A tryptophan on the face of a helix marks the site considered here on the twitching motility protein PilT from Streptomyces. Arginines lie along the same helix, and nearby loops carry aspartates. The binder is an antibody Fv. All structures and binding outcomes are computed, and none has been tested by experiment.

The target sequence, possibly a single domain, is MTAHVVYDSGALIAVERGSAKFRYLHRTWRAAGITPVVPGPVLAQVWRGGARQYALAEFLKQCRVHVAYTVDDYRRAGWMLGHADLPNKQRPDAVDALVVLTAVLHHTDTVVTSDPADVAACAATLDWKLDPVVV

The starting design is VH: EVQLLESGGGLVQPGGSLRLSCAASGLTFSDYAMTWVRQAPGKGLEWVSGISSYGGRTYYADSVKGRFTISRDNSKNTLYLQMNSLRAEDTAVYYCAKPGINYNSEGYWGQGTLVTVSS VL: DIQMTQSPSSLSASVGDRVTITCRSSQGILDYFAWYQQKPEKAPQSLIYAASYLQSGVPSRFSGSGSGTDFTLTISNLQPEDFATYYCQQLYSYPQTFGGGTKVEIK

Numbering is sequential along each chain rather than by an antibody scheme. Binder residues are marked heavy or light, and all others belong to the target. Each step modifies the template, the best design so far.

The first step combines heavy N102Y, Y103T and S105K in CDR-H3. The asparagine hydrogen-bonds to the Leu126 backbone, the tyrosine engages Val104, His107 and Trp128, and the serine hydrogen-bonds to Asp127. If these substitutions are introduced, predicted binding weakens. No reliable pose emerges to explain the loss, and the template stands.

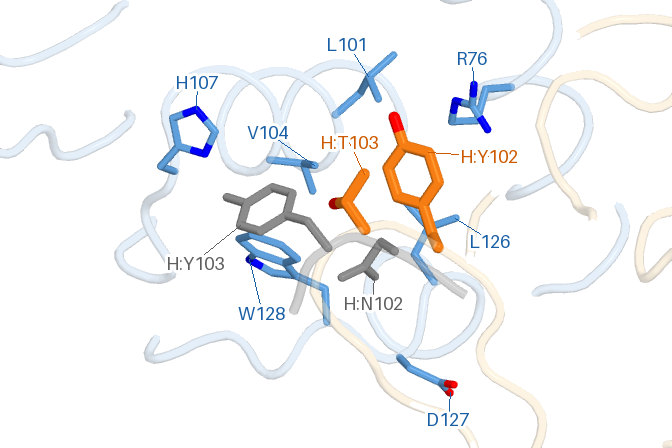
Heavy Y103T and N102Y with Arg76, His107 and Trp128; in close-ups, old side chains are gray, new ones orange and target residues blue. Only one of the repeated predictions is pictured each time, with dashes for its possible hydrogen bonds; only those that persist from model to model count as bonds in the text.

The next step takes heavy N102Y alone, replacing the asparagine that bonds to the Leu126 backbone. What follows for predicted binding is enhancement. The tyrosine hydrogen-bonds to Arg76 and lies against Arg76, Val104 and Leu126, probably because its ring can cover nonpolar surface while presenting a polar tip. This design becomes the template, and the earlier loss points to the accompanying substitutions.

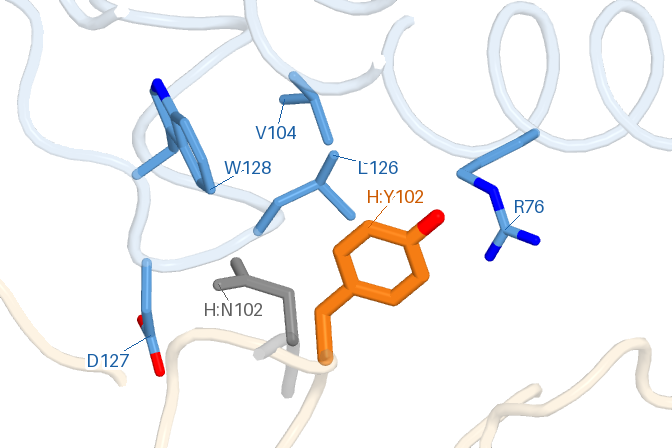
Heavy N102Y with Arg76, Val104 and Leu126.

Heavy Y32A, I101F and Y102W then alter, respectively, a contact with Asp127, an isoleucine resting on Trp79, Leu126 and Asp127, and the new tyrosine. The predicted effect on binding is strongly negative, and the complex cannot be modelled with confidence. Two enlarged neighbours may crowd the surface around Leu126, although no substitution is isolated.

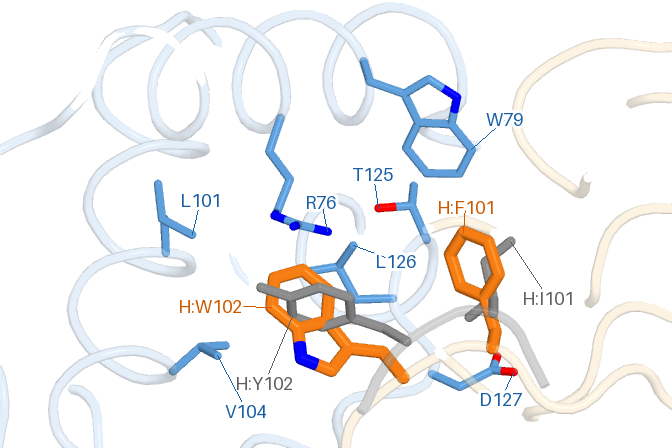
Heavy Y102W and I101F with Arg76, Trp79 and Leu126.

Heavy Y54G, Y103S and S105G shorten side chains that meet, in turn, Asp85, the patch of Val104, His107 and Trp128, and Asp127. With these in place, binding is expected to weaken. Heavy Gly54 bonds to Asp85 through its backbone, but heavy Ser103 finds no lasting partner and heavy Gly105 only grazes Asp127. The combined loss of contact may be responsible, and the template is retained.

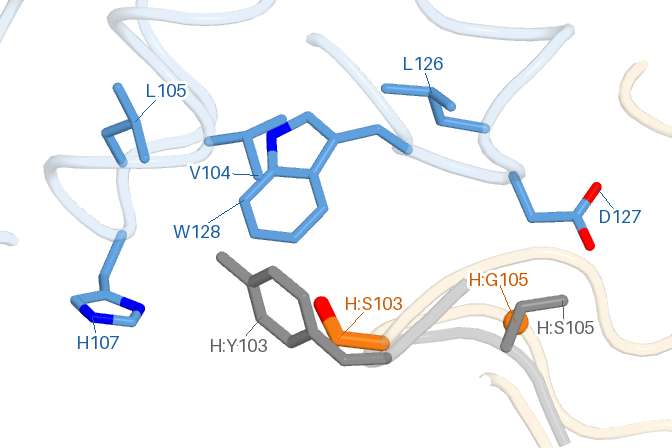
Heavy Y103S and S105G with His107, Asp127 and Trp128.

The binder is next changed by heavy Y54Q and S105H, replacing the ring against Asp85 and the hydroxyl bonded to Asp127. What follows is a large predicted impairment, with no dependable pose. Histidine may be too bulky for the serine's place, but the lost ring could equally be the cause.

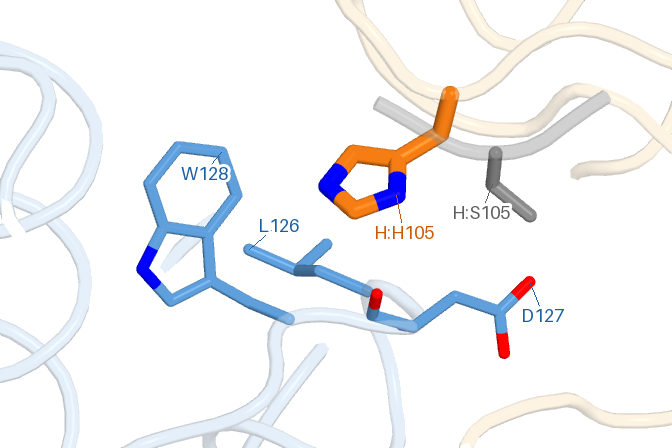
Heavy S105H with Leu126, Asp127 and Trp128.

Heavy R57M is paired with light D31E. The arginine bonds to the backbone of Gly82 and Ala84 and rests on His83, close to the like-charged Arg91, while the aspartate forms a salt bridge with Arg76. The computed effect on binding is negative. The glutamate keeps the bridge and light Tyr94 reaches His83, but the methionine merely leans on Asp85. Losing the backbone bonds plausibly outweighs any relief of repulsion, and the pair is discarded.

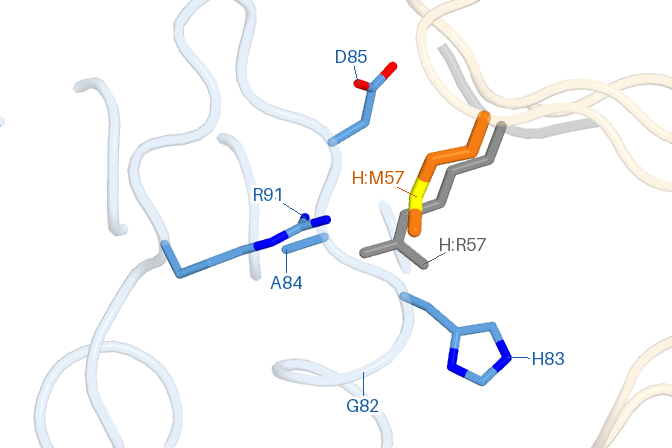
Heavy R57M with Gly82, His83, Ala84 and Arg91.

Heavy P99R, light Y32F and light S52K come next. The proline scarcely reaches Asp127, the tyrosine lies on Arg76, Trp79 and Leu126, and the serine has no consistent partner. If all three are introduced, modelled binding improves. Heavy Arg99 forms a salt bridge with Asp127 and bonds to the Thr125 backbone, while heavy Ser105 stops packing against Asp127. Light Phe32 keeps Trp79 and Leu126, and light Lys52 makes no stable contact. The new charge pair is a likely contributor, though this step cannot apportion credit. All three enter the template.

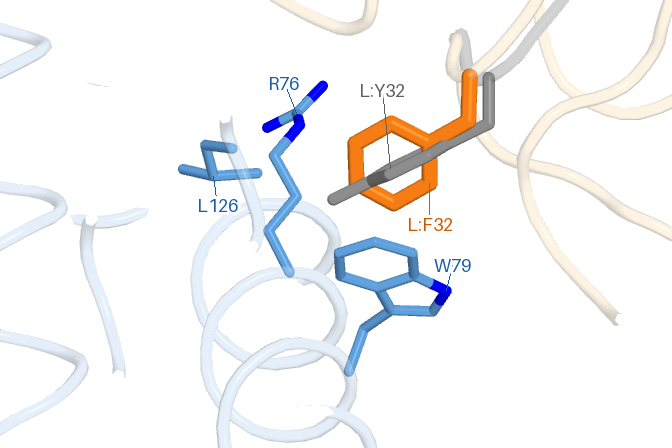
Light Y32F with Arg76, Trp79 and Leu126.

The following step applies heavy Y103S and light Y94P, removing one tyrosine from His107 and Trp128 and another from His83. The predicted consequence is enhanced binding, and both are carried forward. Neither new residue makes appreciable contact. Instead, heavy Arg57 gains a bond to the His83 backbone, and heavy Arg99 and Gly100 close on Asp127 as heavy Ile101 gives up its packing there. The binder may be settling differently. Since heavy Y103S also appeared in a losing combination, its value may depend on context.

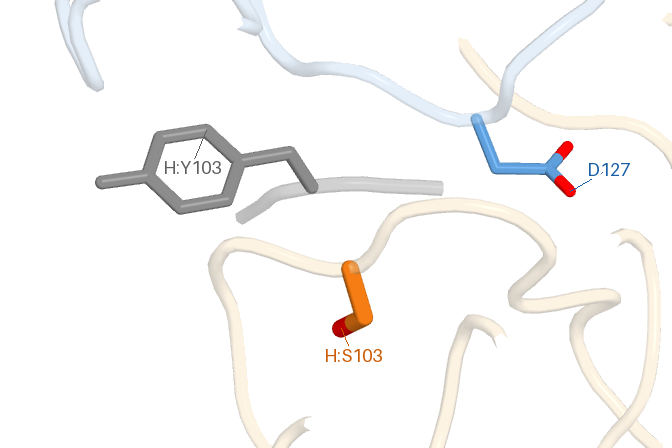
Heavy Y103S with Asp127, the old binder laid onto the new pose.

Heavy R57Q and I101K replace the arginine holding the backbone from Gly82 to Ala84 and the isoleucine that lies on Trp79 and Leu126 and bonds to Asp127 through its backbone. Their predicted effect is strongly negative, leaving no trustworthy pose. Glutamine has less reach than arginine, and lysine would bring charge to a nonpolar patch; either could account for the loss.

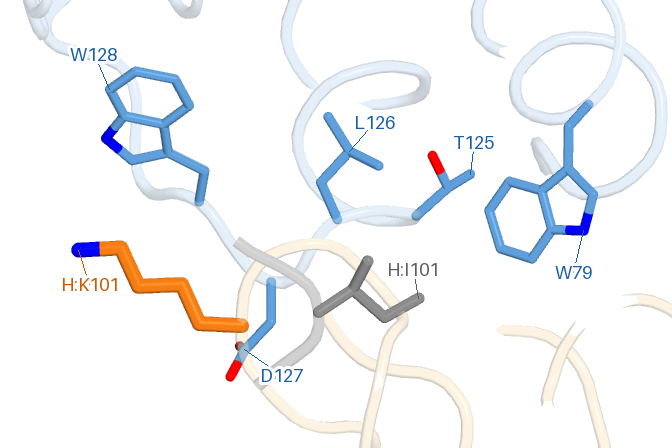
Heavy I101K with Trp79, Leu126 and Asp127.

Heavy R99M tests the arginine that engages Asp127 and the Thr125 backbone. If methionine is introduced, predicted binding weakens. It hardly meets Asp127, and the backbone bonds from heavy Gly100 and Ile101 to that residue disappear. Heavy Lys98 and Ser103 engage Asp127 instead, apparently without compensating. The arginine stays, and this single substitution suggests that its charged head helps seat the loop.

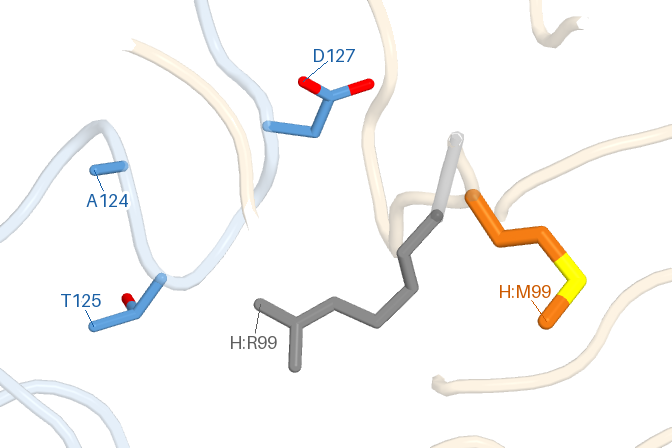
Heavy R99M with Ala124, Thr125 and Asp127.

The template is then changed by heavy Y32F, at a tyrosine brushing Asp127 and Lys129, and light D31Q, at the salt bridge to Arg76. A large impairment of binding is predicted. The phenylalanine rests on Lys129 and heavy Ile101 regains its packing on Asp127, but the glutamine only skims Val104 and His107. Heavy Arg57, Arg99 and Gly100 lose their recently gained contacts. The missing salt bridge is the likelier cause, although it is not tested alone.

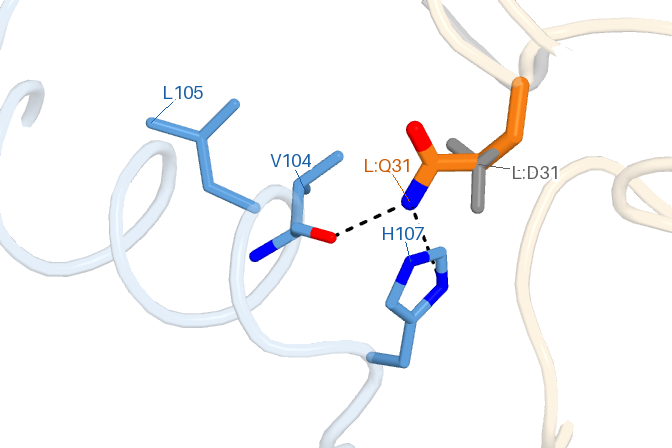
Light D31Q with Val104 and His107, the old binder laid onto the new pose.

Light L91D replaces a leucine in marginal contact with Trp79. The effect on computed binding is strongly negative. The aspartate is just as peripheral, yet the same heavy-chain contacts with His83 and Asp127 are lost. Local contacts do not explain this; a charge here may disturb the packing that supports the binder's loops.

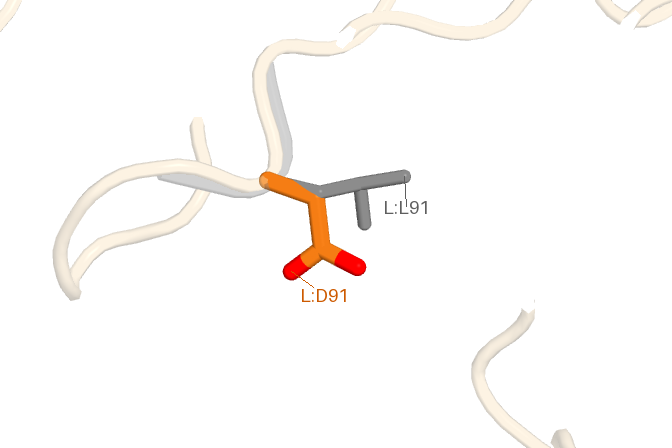
Light L91D, with no target residue near enough to be drawn.

Heavy A33R, G55F and Y102K alter an alanine at the edge of Asp127, a glycine whose backbone bonds to Asp85, and the tyrosine spanning Arg76, Val104, Leu126 and Trp128. If these are introduced, binding is predicted to weaken greatly, and no credible pose is found. Lysine would face the like charge of Arg76, while the other two add bulk where room may be scarce.

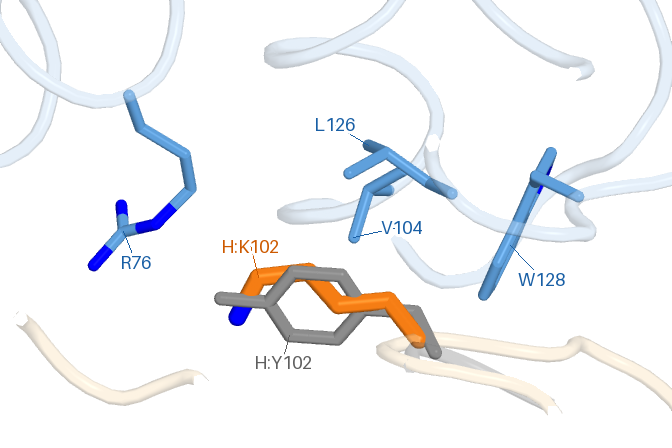
Heavy Y102K with Arg76, Val104, Leu126 and Trp128.

Heavy R57K and R99D replace the arginines directed at the Gly82 to Ala84 backbone and at Thr125 and Asp127. What follows is severe predicted impairment. The lysine preserves everything except the His83 hydrogen bond, whereas the aspartate makes little contact with Asp127. Heavy Gly100 and Ile101 lose their bonds to that residue and light Phe32 leaves Leu126, although heavy Lys98 bridges to Asp127 and heavy Ile101 bonds to the Leu126 backbone. Placing acid beside acid is the probable main cost, consistent with the milder loss from methionine.

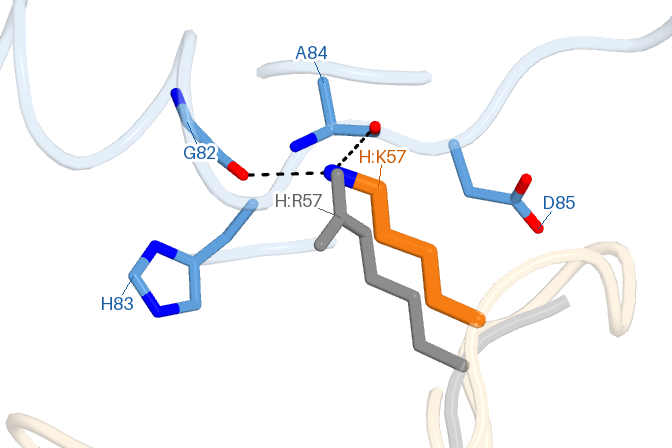
Heavy R57K with Gly82, His83, Ala84 and Asp85.

The best design overall is therefore the template from the eighth step, carrying heavy P99R, N102Y and Y103S with light Y32F, S52K and Y94P. Its interface is modelled with confidence, and its predicted binding is far better than that of the starting design.

Its sequence is VH: EVQLLESGGGLVQPGGSLRLSCAASGLTFSDYAMTWVRQAPGKGLEWVSGISSYGGRTYYADSVKGRFTISRDNSKNTLYLQMNSLRAEDTAVYYCAKRGIYSNSEGYWGQGTLVTVSS VL: DIQMTQSPSSLSASVGDRVTITCRSSQGILDFFAWYQQKPEKAPQSLIYAAKYLQSGVPSRFSGSGSGTDFTLTISNLQPEDFATYYCQQLYSPPQTFGGGTKVEIK

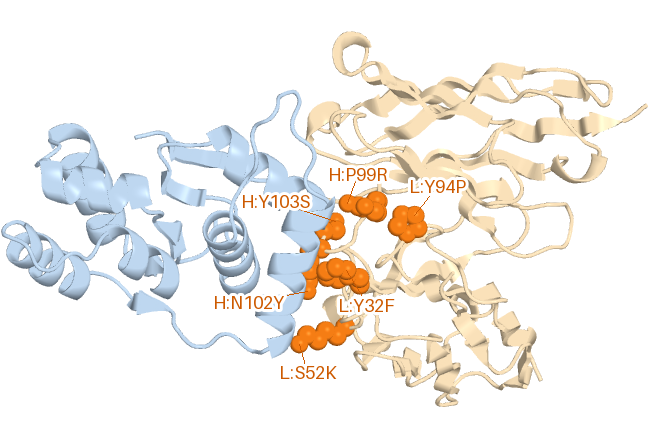
The final complex, target pale blue and binder pale orange, with side chains that differ from the start as orange spheres.

For this target, the predictions favor arginine at heavy 99 to meet Asp127 and the Thr125 backbone, and tyrosine at heavy 102 to span Arg76, Val104 and Leu126. Evidence from combined substitutions also supports arginine at heavy 57 for the backbone from Gly82 to Ala84, an acid at light 31 for Arg76, and isoleucine at heavy 101 for Trp79 and Leu126. The favored design further covers Trp79 with light Phe32 and Tyr92, and holds Asp85 with heavy Ser52, Tyr54, Gly55 and Gly56, while heavy 103 can be small. The predictions disfavor methionine or an acid at heavy 99, an acid at light 91 and, more tentatively, added bulk or positive charge at heavy 101 and 102.